The target was a DUF4376 domain-containing protein from Kingella kingae, possibly a single domain of it: MILDDLTVTPSRPSSLHDWDNTSQTWQINAQRQAEQHAQNQATAWDNIKQMRYHNTHSGVFVPSVGKWFHTDDASRIQYIALQTMPQMPSSLQWKTMDNNFVPMSKALLSEILGAMVLHETADFANAEQHRAAMLASDNPLDYDFSGGWQEIYKEGV

The starting design was a 77-residue minibinder: MSDPYDKIIKQFDMAFKVLKKYIDTPEIRELIREYKELKKRYKEGGATEEEIAKFLRKFGEVLLEHLEELPEIFRKN

Co-folded model of the target and the binder:
């Protein structure tokens, strides 16, 4: 960037500042500041949504069998397809996230779907709480949205 | 408390708080009523693991009928 210093002026403090000839000082442009703040809020919200997506797609625990089940998009499609079938395929074994197998049944499938909806609803509610707090924050990009998410599968647990 | 059933109860509490704000059908109202009774028995030590599993299955079946409504509830962003 080439600065025109035909007058002796101090360096521009940031891109948010305009030179005011009357006061001979750099002044914050209020509209540009507001625009940057709104952009920061949008970025922070995108980051919160990415965490929500990760957390809703990283497994659910089904207590009745004591196992974690996959909740990625491919697995969700498989659960819905199985739910719509008139009969569960006989002797169907289903791989759990710890690489074990359990017999699949309509009852277990309903439990997996129930657990998935519970987990998803809780994480969506948590994301909205983070959004509201982030929007009220002076520094949206520094807002800590790490808390309140539902537990996900961790290998070796 | 690290009991997986304590975690499920907390999840139900949050889920129904959200659901009753956005989905008001007789089926959801009945599910909330049944949940309140189950939660009371659970807190008193009278709910079995099978009762909780049965309710989770019913919850999944009922909410599958409302799957399209869930994304709409959260689409306002």

The site centered on a helical stretch of the target, where Gly114, Val117, Leu118 and Thr121 formed a largely nonpolar surface, with Pro63 nearby. The binder laid its first and third helices against it, and its Lys7 and Arg57 formed salt bridges with target Glu151 and Glu111. All structures and outcomes here were computed, and binding was never measured.

## Design 1: position 8

Isoleucine 8, which rested against target Pro63 and Leu118 from the binder's first helix, was changed to valine. Predicted binding was essentially unchanged, and the starting design remained the current lead. One carbon shorter, valine reached Pro63 but not Leu118, an apparently tolerable loss.

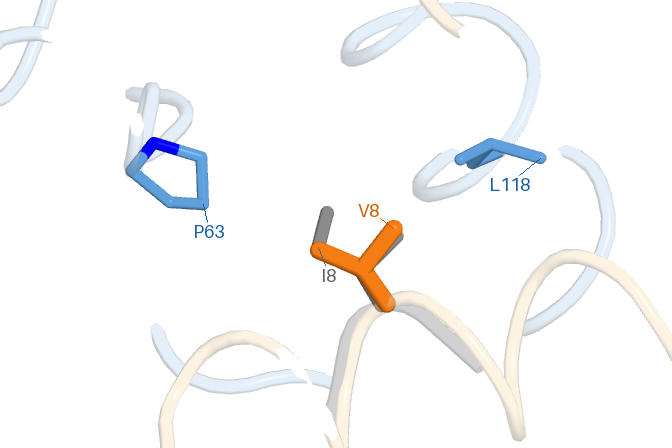
Isoleucine 8 (gray) to valine (orange), with target Pro63 and Leu118 in blue. Dashes in these pictures mark polar contacts in a single prediction; only those that persist from model to model count as bonds in the text.

## Design 2: position 12

The substitution of phenylalanine 12 to leucine altered another first-helix residue touching target Leu118. It was predicted to diminish binding sharply and was discarded. The binder could no longer be placed reliably, so no new contacts could be assigned, though the ring may have provided support that leucine could not.

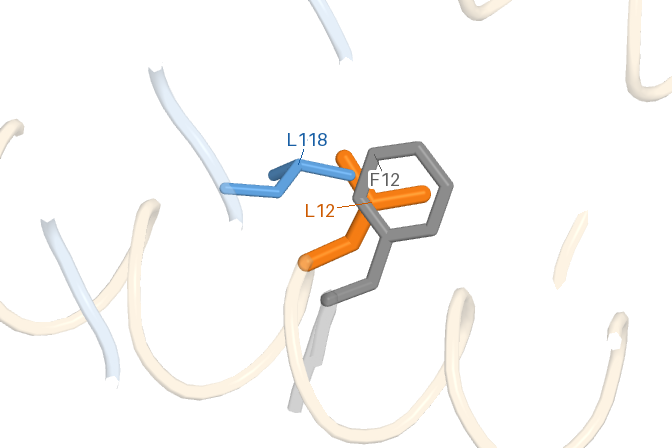
Phenylalanine 12 to leucine, beside target Leu118.

## Design 3: position 11

Binder Gln11 lay against target Leu118 and hydrogen-bonded to Gln150. Changing glutamine 11 to threonine made no appreciable difference to predicted binding, so glutamine stayed. Threonine kept both partners and the hydrogen bond while contacts elsewhere shifted, suggesting that a shorter polar side chain could serve equally well.

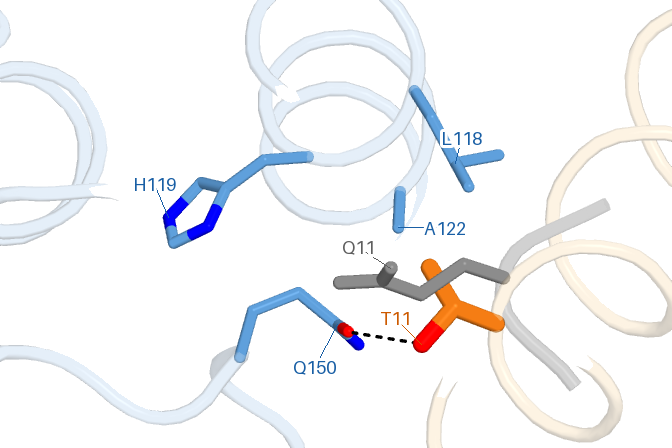
Glutamine 11 to threonine, among target Leu118, His119, Ala122 and Gln150.

## Design 4: position 59

In the binder's third helix, Phe59 covered target Gly114, Val117 and Leu118. Changing phenylalanine 59 to tryptophan was predicted to diminish binding greatly, and the current lead stood. No dependable pose emerged, perhaps because the double ring was too large to fit between the helices.

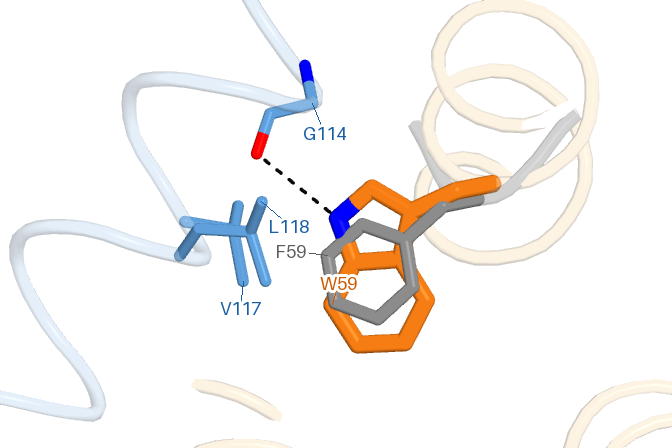
Phenylalanine 59 to tryptophan, with target Gly114, Val117 and Leu118.

## Design 5: position 76

Lysine 76, near the binder's C-terminus and without a lasting target contact, was changed to arginine. Predicted binding held level, and lysine was retained. Arginine found no partner either, as might be expected when one positive charge replaces another outside the interface.

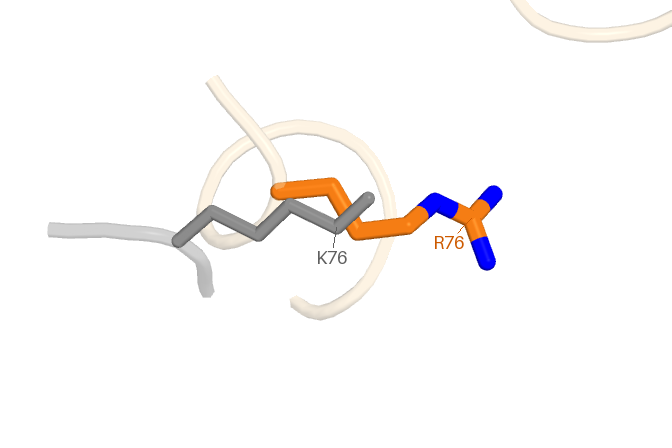
Lysine 76 to arginine, with no target residue near enough to show.

## Design 6: position 8

The substitution of isoleucine 8 to leucine revisited the binder residue facing target Pro63 and Leu118. It was predicted to boost binding, and this design became the current lead. Leucine only grazed those residues, and binder Gln11 no longer nestled against target Gln150, so the contacts did not explain the gain. Leucine's greater preference for helices may have helped.

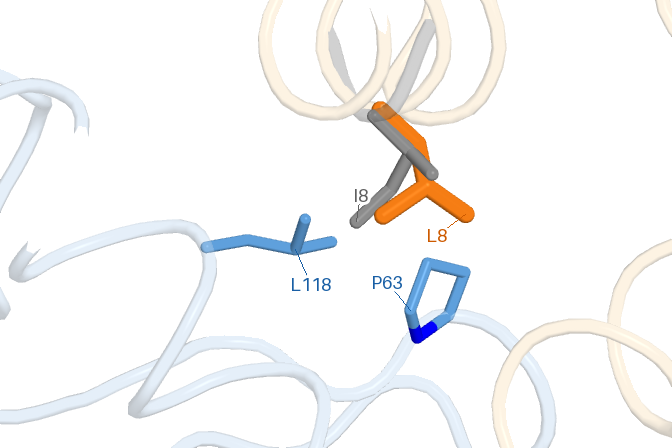
Isoleucine 8 to leucine, near target Pro63 and Leu118.

## Design 7: position 67

Leucine 67, a third-helix residue that just brushed target Ile80, was changed to alanine. This was predicted to diminish binding and was not adopted. Alanine made no persistent target contact. Despite its light touch, leucine probably contributed useful nonpolar bulk at the interface or within the binder.

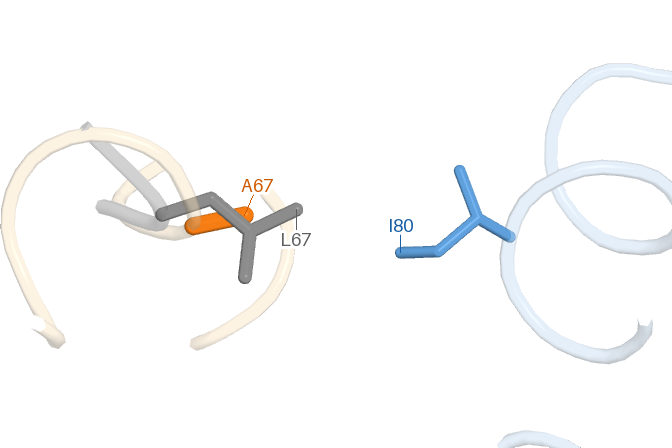
Leucine 67 to alanine, near target Ile80.

## Design 8: position 64

Binder Leu64 leaned on target Gln83. With the change of leucine 64 to phenylalanine came a predicted boost in binding, and the current lead now carried Leu8 and Phe64. The ring kept Gln83 and added target Thr84 and Leu113, probably filling space that leucine had left open.

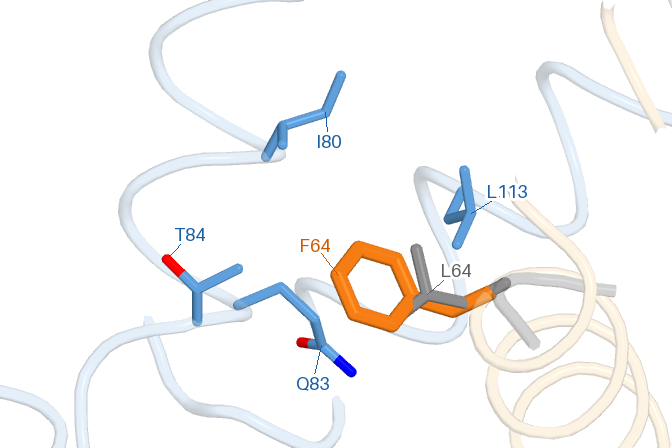
Leucine 64 to phenylalanine, among target Ile80, Gln83, Thr84 and Leu113.

## Design 9: position 12

Phenylalanine 12 to leucine was tried again, now in the current lead, where the ring still met target Leu118. The substitution was predicted to diminish binding, though less severely than before, and was set aside. Leucine did reach Leu118, but binder Phe64 lost target Leu113, hinting that residue 12 helped position the binder as a whole.

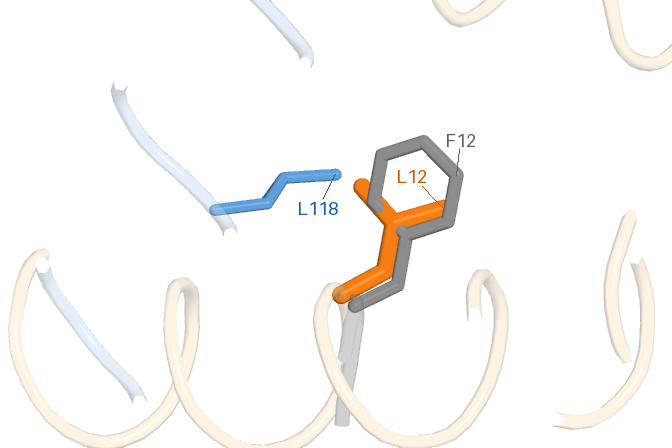
Phenylalanine 12 to leucine in the current lead, beside target Leu118.

## Design 10: position 8

Leucine 8, in light contact with target Pro63 and Leu118, was changed to alanine. A steep drop in binding was predicted, so leucine stayed. Alanine held neither partner. Since valine had been tolerated earlier, the position seemed to need more nonpolar volume than a single methyl group.

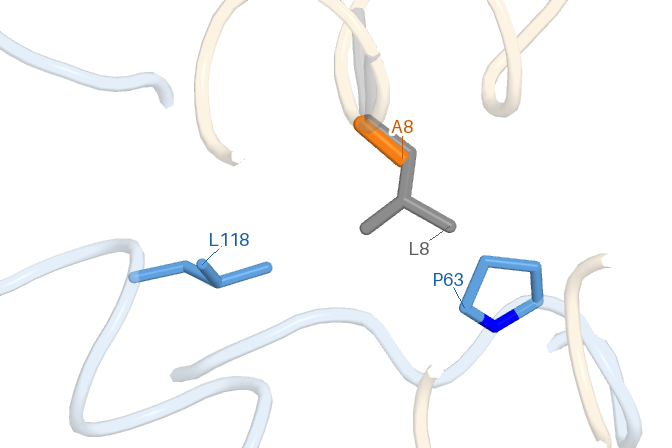
Leucine 8 to alanine, with target Pro63 and Leu118.

## Design 11: position 56

The substitution of leucine 56 to phenylalanine enlarged a third-helix residue lying on target Glu111 and Gly114. It was predicted to diminish binding markedly and was dropped. The ring added target Ala115 and Leu118, while binder Phe64 and Phe74 lost Thr84 and Glu120, respectively. Extra contacts thus brought no benefit, possibly because the rigid ring fitted poorly over this flat surface.

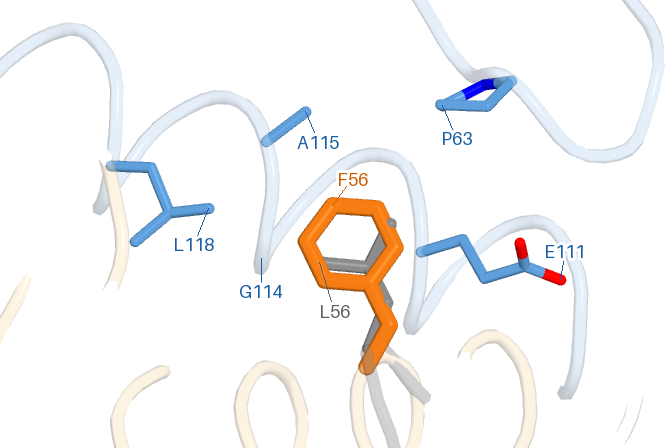
Leucine 56 to phenylalanine, with target Pro63, Glu111, Gly114, Ala115 and Leu118.

## Design 12: position 59

Phenylalanine 59, still spanning target Gly114, Val117 and Leu118, was changed to methionine. The model predicted diminished binding, leaving the current lead in place. Methionine retained only Leu118, so the slender, flexible chain probably left Gly114 and Val117 poorly covered.

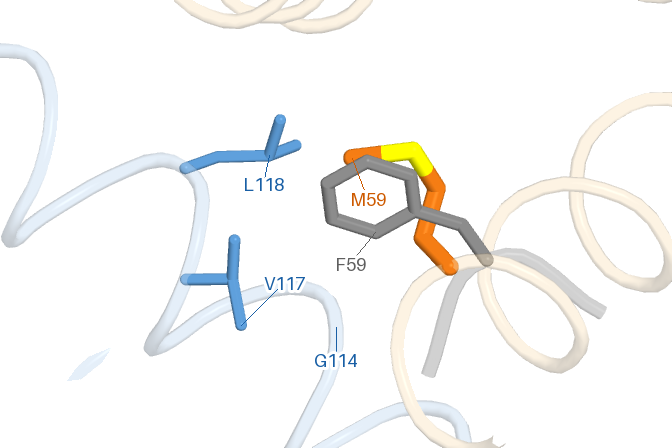
Phenylalanine 59 to methionine, facing target Gly114, Val117 and Leu118.

## Design 13: position 77

The binder's terminal residue skimmed target Phe124 and Glu128. Changing it, asparagine 77 to histidine, left predicted binding about where it was, and asparagine was kept. Histidine only brushed Glu128, consistent with a loose chain end that contributed little.

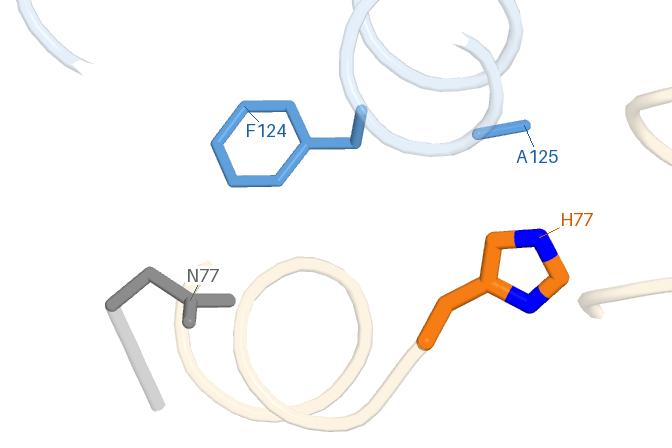
Asparagine 77 to histidine near target Phe124 and Ala125, with the old binder overlaid on the new pose.

## Design 14: position 14

Methionine 14, which sat against target Ala122 from the first helix, was changed to tryptophan. Binding was predicted to diminish, and the design went no further. Tryptophan touched target Ala125 instead, perhaps because its bulk could not settle where methionine had.

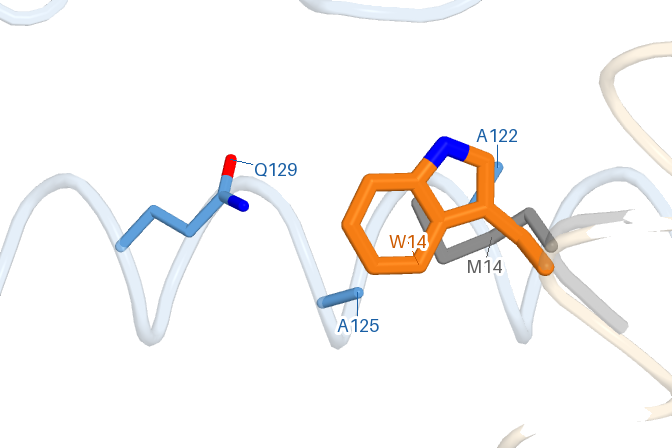
Methionine 14 to tryptophan, with target Ala122, Ala125 and Gln129.

## Design 15: position 12

The substitution of phenylalanine 12 to tyrosine added a hydroxyl to the ring adjoining target Leu118. It was predicted to diminish binding strongly, so phenylalanine remained. Tyrosine still touched Leu118 and neighboring binder residues gained contacts, but Phe64 lost target Leu113. Burying a hydroxyl in nonpolar surroundings may have been costly.

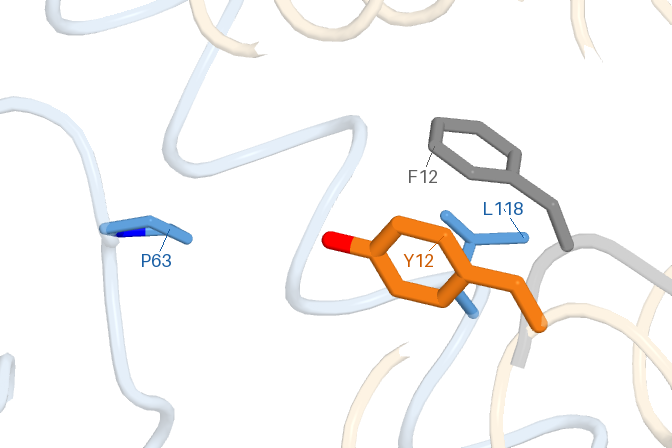
Phenylalanine 12 to tyrosine, with target Pro63 and Leu118.

## Design 16: position 59

Phenylalanine 59, over target Gly114, Val117 and Leu118, was changed to isoleucine. This was predicted to boost binding, and the design became the current lead. Isoleucine kept Gly114 and Val117, while binder Leu56 took up Leu118 and Glu61 settled against target Ser110. A compact, branched side chain may have let the helices sit closer than either aromatic ring did, while covering the surface that methionine missed.

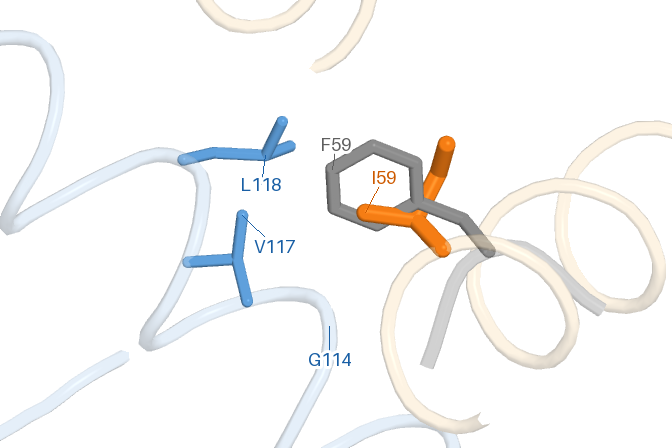
Phenylalanine 59 to isoleucine, with target Gly114, Val117 and Leu118.

## What the predictions favored

Design 16 was the best overall, combining Leu8, Ile59 and Phe64. It had a confidently modelled interface and far better predicted binding than the starting design.

Its sequence was: MSDPYDKLIKQFDMAFKVLKKYIDTPEIRELIREYKELKKRYKEGGATEEEIAKFLRKIGEVLFEHLEELPEIFRKN

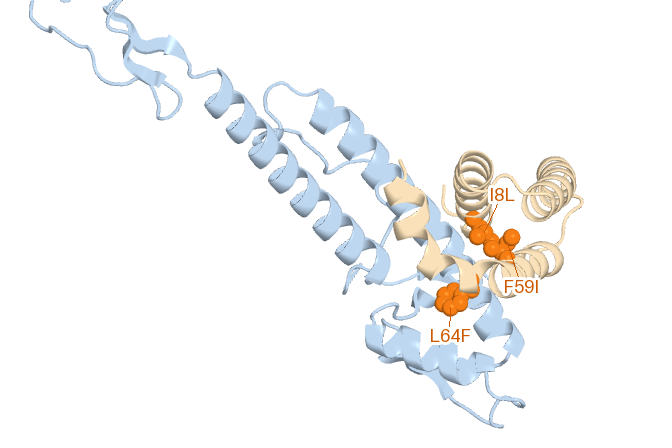
The final complex, with the target in pale blue, the binder in pale orange and the substituted side chains as orange spheres.

The predictions favored nonpolar side chains sized to each part of the site. Near target Pro63 and Leu118, binder position 8 did best with leucine and position 12 with phenylalanine. Over target Gly114, aliphatic residues were preferred: leucine at 56 and isoleucine at 59. Position 64 had room for a ring, and in the final design Phe64 met target Ile80, Leu113, Met116 and Val117, with binder Leu67 alongside.

Polar contacts bordered this core. The two salt bridges and the hydrogen bond from binder Glu61 to target Ser110 persisted, although their value was untested. Position 11 accepted either glutamine or threonine as a partner for target Gln150, and the substitutions at 76 and 77 mattered little.

The predictions argued against alanine at 8 or 67, leucine or tyrosine at 12, methionine at 59, and larger aromatic side chains at 14, 56 or 59.